Researcher: The target is a secreted protein from Actinomycetes, with this sequence: MPAGTVSAAGAGTTTAGAVTADDTPPPAVEDFAYPEADRIFKERGIKLKSGDGHILLATCDSRPGLLEVNARGMSTTDPVGHGRFCFQVTGATGRLSLELPSVYGAKGNDYAVRVDMQTGTEAKSFDVQKNKWTPVGETADPQERVFTLLEITATA

The starting design is a 68-residue minibinder: MTPQQLMALIFRVVKKIADRRERKQLMAVLVRYDALVDLGDPRVIEIFQQTPDYKTYVRLKAKYDPGN

Co-folded model of the target and the binder:
Amino acid sequence: MPAGTVSAAGAGTTTAGAVTADDTPPPAVEDFAYPEADRIFKERGIKLKSGDGHILLATCDSRPGLLEVNARGMSTTDPVGHGRFCFQVTGATGRLSLELPSVYGAKGNDYAVRVDMQTGTEAKSFDVQKNKWTPVGETADPQERVFTLLEITATA
Amino acid sequence: MTPQQLMALIFRVVKKIADRRERKQLMAVLVRYDALVDLGDPRVIEIFQQTPDYKTYVRLKAKYDPGN
């Protein structure tokens, strides 16, 4: 019996898909719990929650085209990376839900990248310039508030 | 020293700055240096060292990362 019958199962709740007739479905964007998230949090202090598999934590400087995000204050929680986090981005679009406090800078890659961040109860989005260091969060905020990174989205 | 090594040194100081205004200032220096590197001139470090941004980097390094 092929394991492939996976079915899918879960799928059972797609009735909504017919709801509005056609249109786009609620996005059938795949959204999976991020593998090994608890171990990564223990080792690097970043909470990787879920995503579509197209934005994945990678070792910085391990290849060209990595998106880099920088967080402050991580000497204890990220002893090996010191708050420098790099991501491989693949596919036509990508999305990653995460939690990384005190993010203040990013270096873009060839994708159009947006980071969704929050300070207190206020949410702001920042566009990361392609292949450039880009201030985000406190370094881009006129009030220099501290922001937590909650979502990265990327489009080719 | 390569331009990327200098970029990493500037960023090390950014990570050590406690004052948010000064951190924003040095991050802006880093952004401008990165743009200068992208022009491709092999003299980019020498050029950067003649700018006010380099003086800002040296001052903040002395304040926040004085051993190195």

How does it sit on the target?

Modeller: The predictions cannot place it reliably, so its residues have no known partners. All structures and outcomes here are computed, with no experimental test behind them. Each mutant is compared with the reference, the best design so far.

Researcher: Binder Asp34 lies in the second helix. If we introduced p.Asp34Glu, should we expect an improvement?

Modeller: No, expect a decline. Glutamate keeps the charge and adds length, but the binder remains unplaced, so contacts offer no explanation.

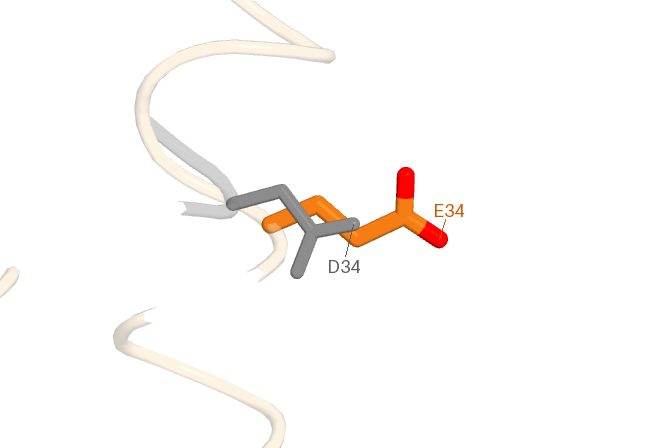
The p.Asp34Glu site, with the old binder overlaid on the new pose and no target residue close enough to draw; close-ups show old side chains gray, new ones orange and target residues blue. These views use one predicted model apiece and draw its polar contacts as dashes; some don't hold up in repeat predictions, and the text doesn't count them.

Researcher: Does p.Phe11Ile, in the binder's first helix, weaken binding?

Modeller: It is predicted to. With a smaller, branched side chain replacing the ring, the pose is still uncertain and the cause unclear.

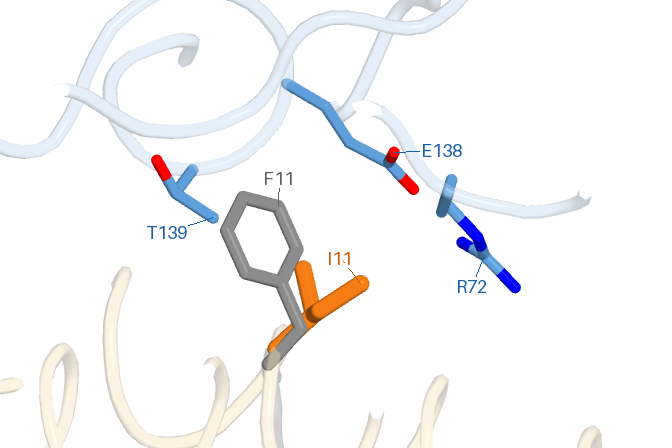
The p.Phe11Ile site near target Arg72, Glu138 and Thr139, with the old binder overlaid on the new pose.

Researcher: Is p.Ala35Phe, in the second helix, tolerated without loss of affinity?

Modeller: No, predicted affinity falls. The added hydrophobic bulk brings no dependable placement.

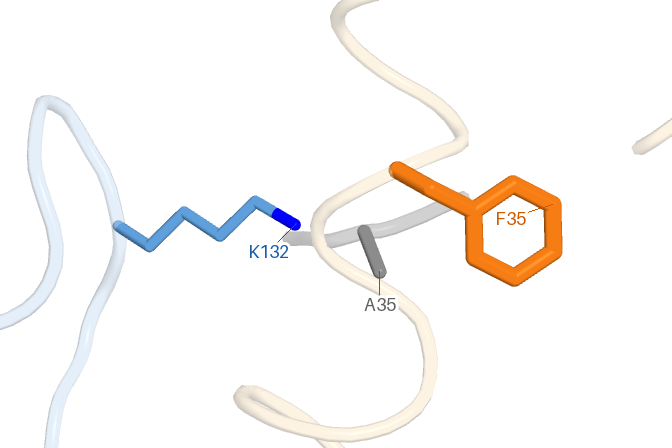
The p.Ala35Phe site beside target Lys132.

Researcher: If p.Asp38Ala were made, removing a charge from that helix, would binding suffer?

Modeller: Yes, modelled binding would suffer. Without a settled pose, I cannot say what the aspartate contributes.

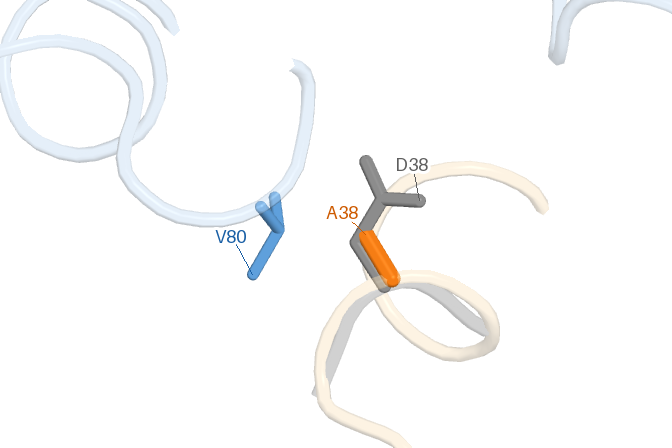
The p.Asp38Ala site near target Val80, with the old binder overlaid on the new pose.

Researcher: Could p.Val31Ser, also in the second helix, give a tighter hold?

Modeller: No, a looser hold is expected. Serine is smaller and more polar, but this mutant also lacks a trustworthy pose to interpret.

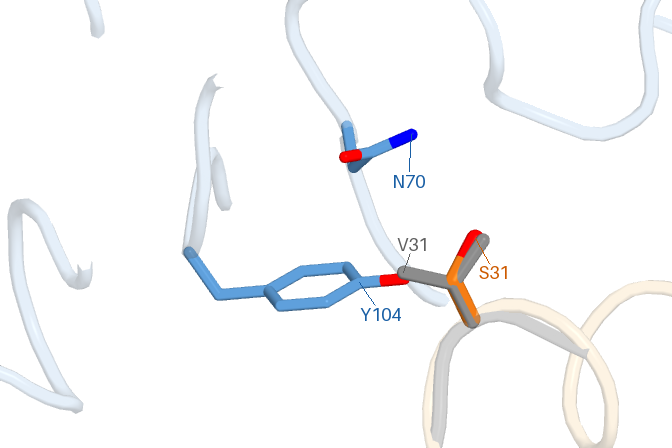
The p.Val31Ser site near target Asn70 and Tyr104, with the old binder overlaid on the new pose.

Researcher: Binder Lys15 is in the first helix. Would swapping the reference for p.Lys15Arg improve our hit?

Modeller: Yes, a large predicted improvement, and this becomes the reference. The binder now adopts a credible pose, with Arg15 lying against target Arg84. Both are positive, but arginines can stack their flat guanidinium groups in a way lysine cannot. That may help, though this contact hardly explains so large a gain.

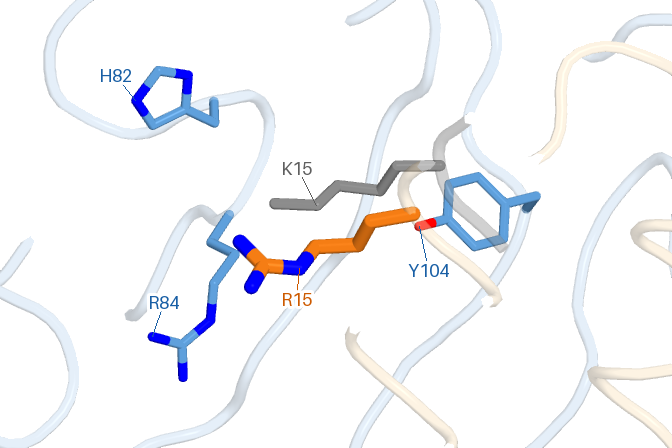
The p.Lys15Arg site with target His82, Arg84 and Tyr104.

Researcher: In that pose, binder Phe11 rests against target Asn70, Arg84 and Trp133. If we introduced p.Phe11Ile now, should we expect an improvement?

Modeller: Yes, improvement is expected, and the new reference carries both substitutions. Ile11 touches only Trp133, and binder Val31 and Asp34 stop packing against that ring. However, Arg15 gains a salt bridge to target Glu68 and a hydrogen bond to Asn70. Removing the phenyl ring probably makes room for the arginine, which would explain why the same substitution did not help alongside Lys15.

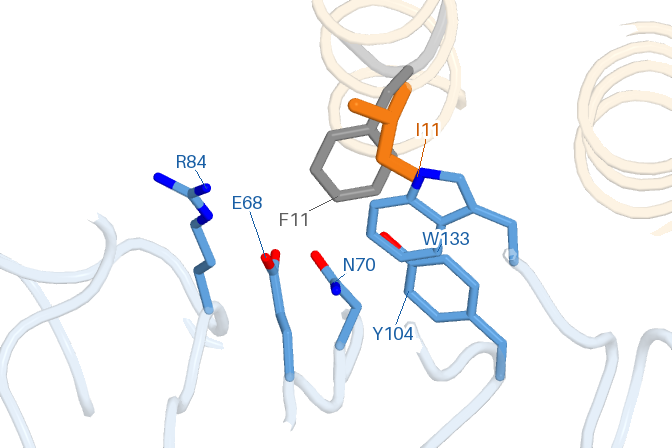
The p.Phe11Ile site with target Glu68, Asn70, Arg84, Tyr104 and Trp133.

Researcher: Binder Leu30, in the second helix, also contacts target Trp133. Does p.Leu30Pro weaken binding?

Modeller: Yes, severely, in the predictions. Pro30 still reaches Trp133, but binder Met7 loses that contact, Arg20 leaves target Val146, and Lys24 loses its salt bridge to target Glu144. Proline cannot donate a backbone hydrogen bond, so it probably distorts the helix and displaces distant side chains.

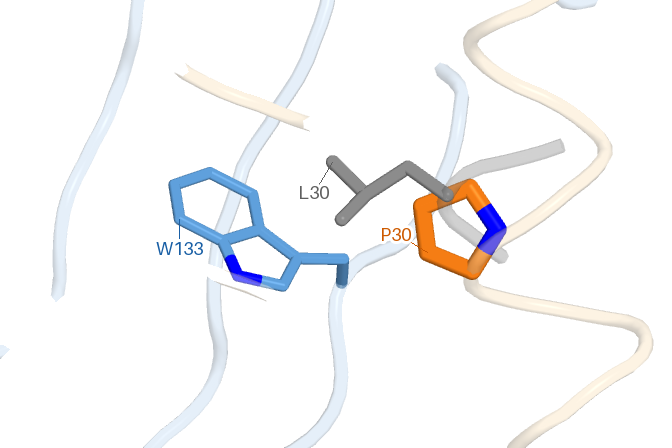
The p.Leu30Pro site beside target Trp133.

Researcher: Binder Arg15 engages target Glu68, Asn70 and Arg84. Is p.Arg15Tyr tolerated without loss of affinity?

Modeller: No, predicted affinity drops sharply, and the pose becomes unreliable. Tyrosine offers a flat surface and a hydroxyl but no positive charge for Glu68, so stacking alone is probably insufficient.

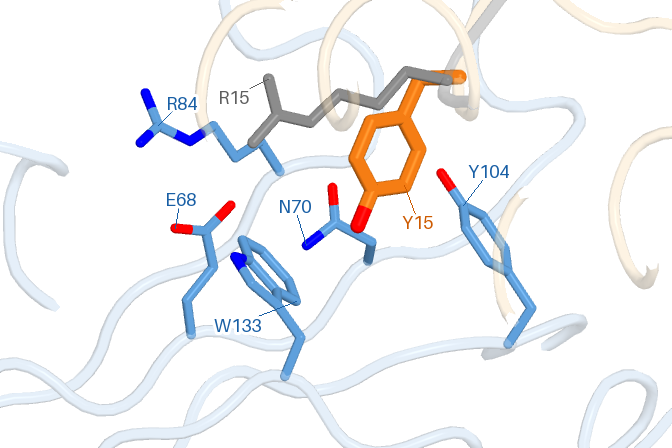
The p.Arg15Tyr mutant overlaid on the reference pose, with target Glu68, Asn70 and Arg84.

Researcher: Binder Asp34 lies against target Lys132 and hydrogen-bonds to the backbone of Trp133. If p.Asp34Ile were made, would binding suffer?

Modeller: Yes, modelled binding would suffer badly, with no clear placement remaining. Isoleucine's side chain cannot make that hydrogen bond. Glutamate also fared worse, albeit in the unplaced starting design, so both short reach and polarity may matter.

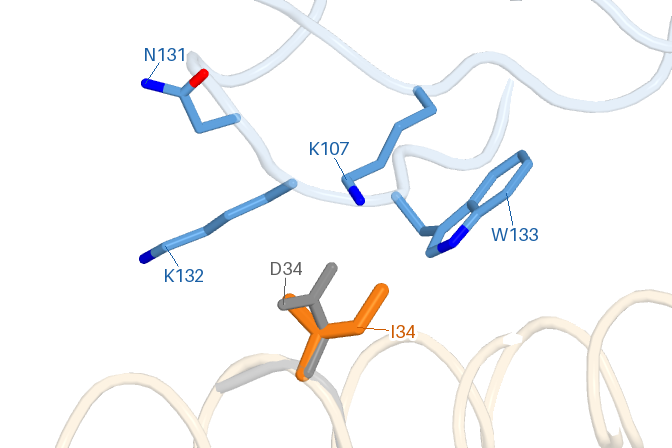
The p.Asp34Ile mutant overlaid on the reference pose, with target Lys107, Asn131, Lys132 and Trp133.

Researcher: Binder Arg23, in the second helix, forms a salt bridge with target Glu138 and touches Tyr104 and the like-charged Arg72. Could p.Arg23Tyr give a tighter hold?

Modeller: No, a much looser hold is predicted, and the pose is no longer dependable. Pairing with Glu138 probably matters more than any repulsion from Arg72.

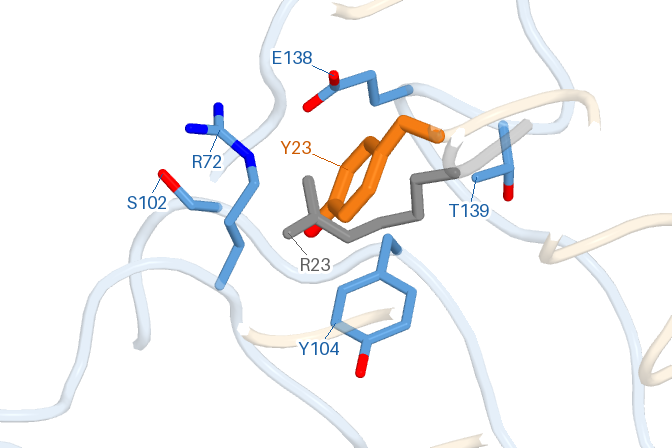
The p.Arg23Tyr site with target Arg72, Tyr104 and Glu138.

Researcher: Binder Arg20, in the same helix, also sits against target Arg72, as well as Glu138 and Val146, and hydrogen-bonds to the backbone of Glu144. Would swapping the reference for p.Arg20Tyr improve our hit?

Modeller: No, it is a predicted setback. Tyr20 hydrogen-bonds to the backbone of Glu138 and touches Glu138 and Glu144, while binder Arg21 gains a salt bridge to Glu144. But binder Lys24 loses its packing against Glu144 and its hydrogen bond to the backbone of target Asp141. A rigid ring seems to suit this acidic loop less well than a flexible, positive side chain.

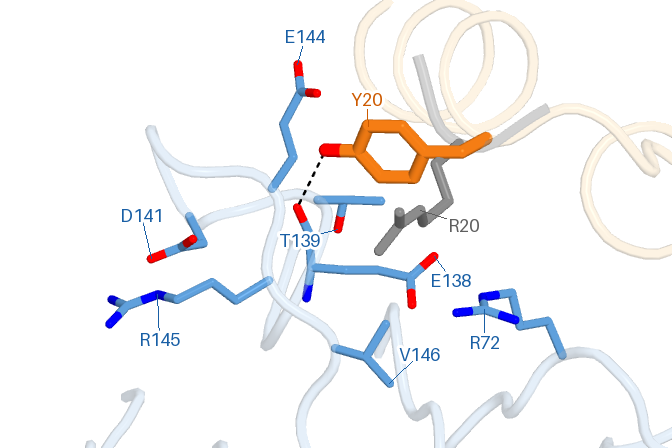
The p.Arg20Tyr site with target Arg72, Glu138, Asp141, Glu144 and Val146.

Researcher: Binder Ile11 rests against target Trp133. If we introduced p.Ile11Glu, should we expect an improvement?

Modeller: No, expect a decline. Glu11 keeps that contact and adds a hydrogen bond to Trp133, which binder Val31 now touches too. However, it places a negative charge near target Glu68. Binder Arg15 loses its hydrogen bond to Asn70, Met7 leaves Trp133 and Arg20 leaves Val146. Repulsion and disturbed neighbours probably outweigh the new bond.

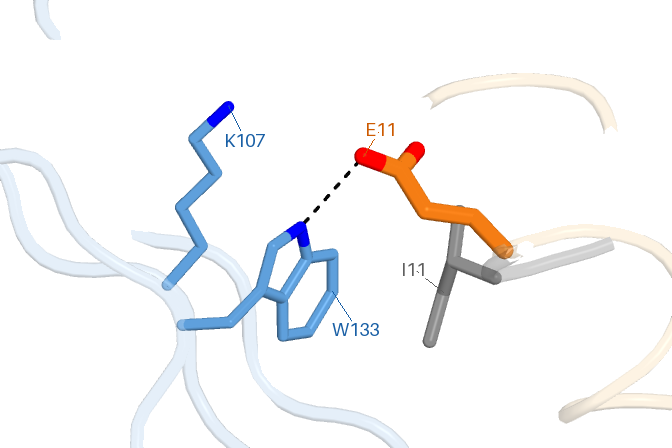
The p.Ile11Glu site with target Lys107 and Trp133.

Researcher: Back at binder Arg20, which meets target Arg72, Glu138, Glu144 and Val146, does p.Arg20Trp weaken binding?

Modeller: Yes, greatly, according to the predictions, which can no longer place the binder. Tryptophan removes the charge, as tyrosine does, and its larger rings are presumably harder to accommodate.

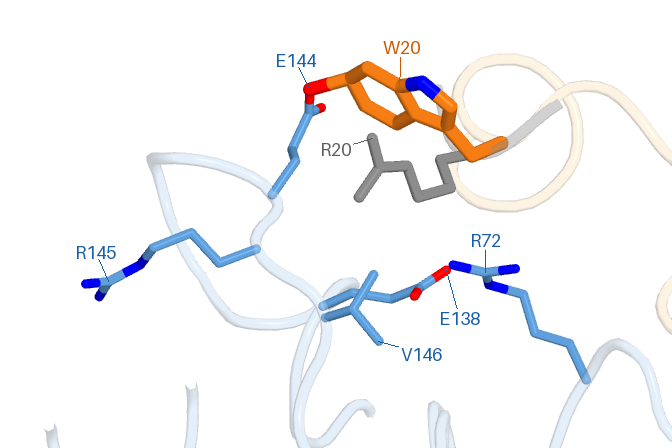
The p.Arg20Trp site with target Arg72, Glu138, Glu144 and Val146.

Researcher: Binder Asp38 contacts target Lys132 and forms a salt bridge with it. Is p.Asp38Gln tolerated without loss of affinity?

Modeller: Yes, predicted affinity is about unchanged, and the reference stays. Gln38 keeps the contact without the salt bridge. Binder Arg20 trades packing against Val146 for Glu144, and Val31 picks up Trp133. The charge therefore looks dispensable. Alanine's decline in the starting design hints that a larger or polar side chain still helps.

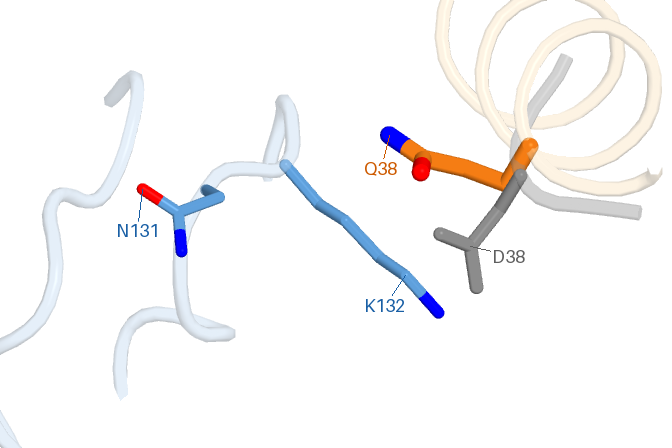
The p.Asp38Gln site with target Asn131 and Lys132.

Researcher: Consider binder Arg15 again, bonded to target Glu68 and Asn70 and lying against Arg84. If p.Arg15Met were made, would binding suffer?

Modeller: Yes, computed binding would suffer heavily. Met15 touches target His82 and Arg84 but makes neither polar bond. Binder Arg20 also loses contact with Glu138 and Val146, though Val31 gains Trp133. With lysine, tyrosine and methionine all far behind, this site appears to need arginine's combination of charge, flat shape and hydrogen-bond donors.

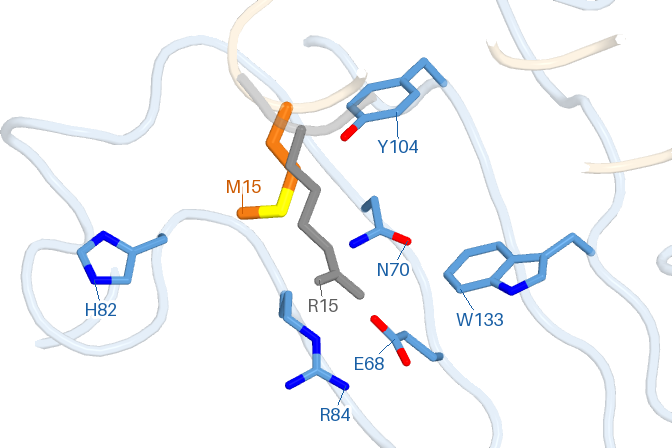
The p.Arg15Met site with target Glu68, Asn70, His82 and Arg84.

Researcher: Binder Met27, in the second helix, nestles against target Trp133, Pro135 and Thr139. Could p.Met27Trp give a tighter hold?

Modeller: No, a far looser hold is expected, with no reliable pose. Flexible methionine can follow this surface, whereas a broad, rigid indole probably crowds it.

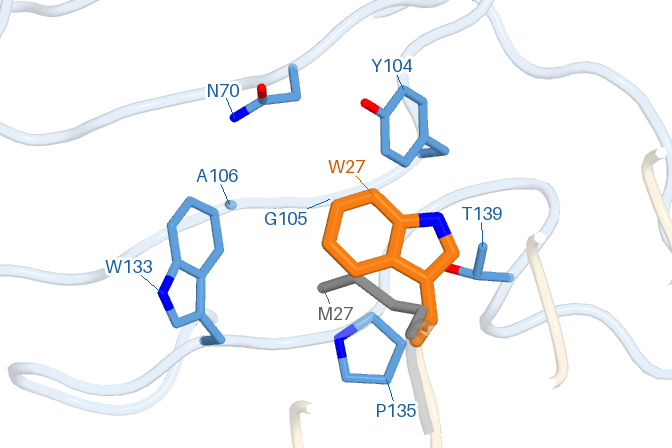
The p.Met27Trp mutant overlaid on the reference pose, with target Tyr104, Trp133, Pro135 and Thr139.

Researcher: Which design is best overall?

Modeller: It is p.Phe11Ile + p.Lys15Arg, predicted to bind far better than the start, through a confidently modelled interface. Its sequence is: MTPQQLMALIIRVVRKIADRRERKQLMAVLVRYDALVDLGDPRVIEIFQQTPDYKTYVRLKAKYDPGN

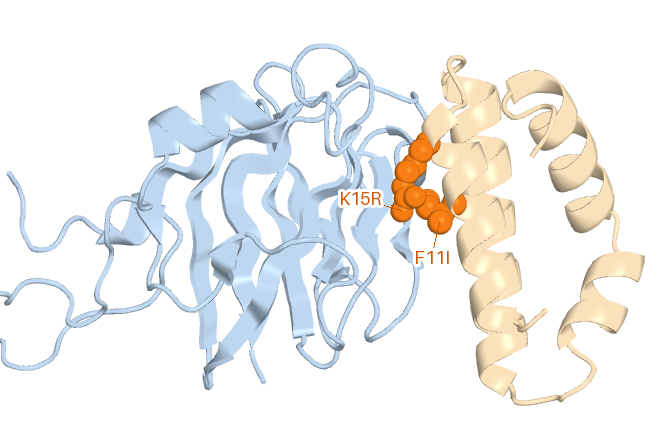
The whole final complex, with the target pale blue, the binder pale orange and the side chains that differ from the start as orange spheres.

Researcher: What does this target want from a binder?

Modeller: The predictions favor two helices presenting a hydrophobic patch flanked by polar contacts. Binder Met7, Ile11, Met27 and Leu30 gather around target Trp133, while Val14 meets Tyr104 and Val31 meets Pro135. Position 11 does best with a compact hydrophobic side chain, provided position 15 holds arginine to reach target Glu68 and Asn70.

On one flank, the predictions favor long, positive side chains: binder Arg20, Arg23 and Lys24 face the acidic stretch from target Glu138 to Glu144, although Lys24's role rests on contacts alone. On the other, they favor aspartate at binder position 34 for the backbone of Trp133, while position 38 accepts aspartate or glutamine beside Lys132.

They argue against aromatic rings at binder positions 15, 20, 23 and 27, proline at 30, a negative charge at 11 and a hydrophobic replacement at 34. An arginine near a target arginine is not in itself a reason to substitute, since every replacement for Arg15, Arg20 or Arg23 lowers predicted binding.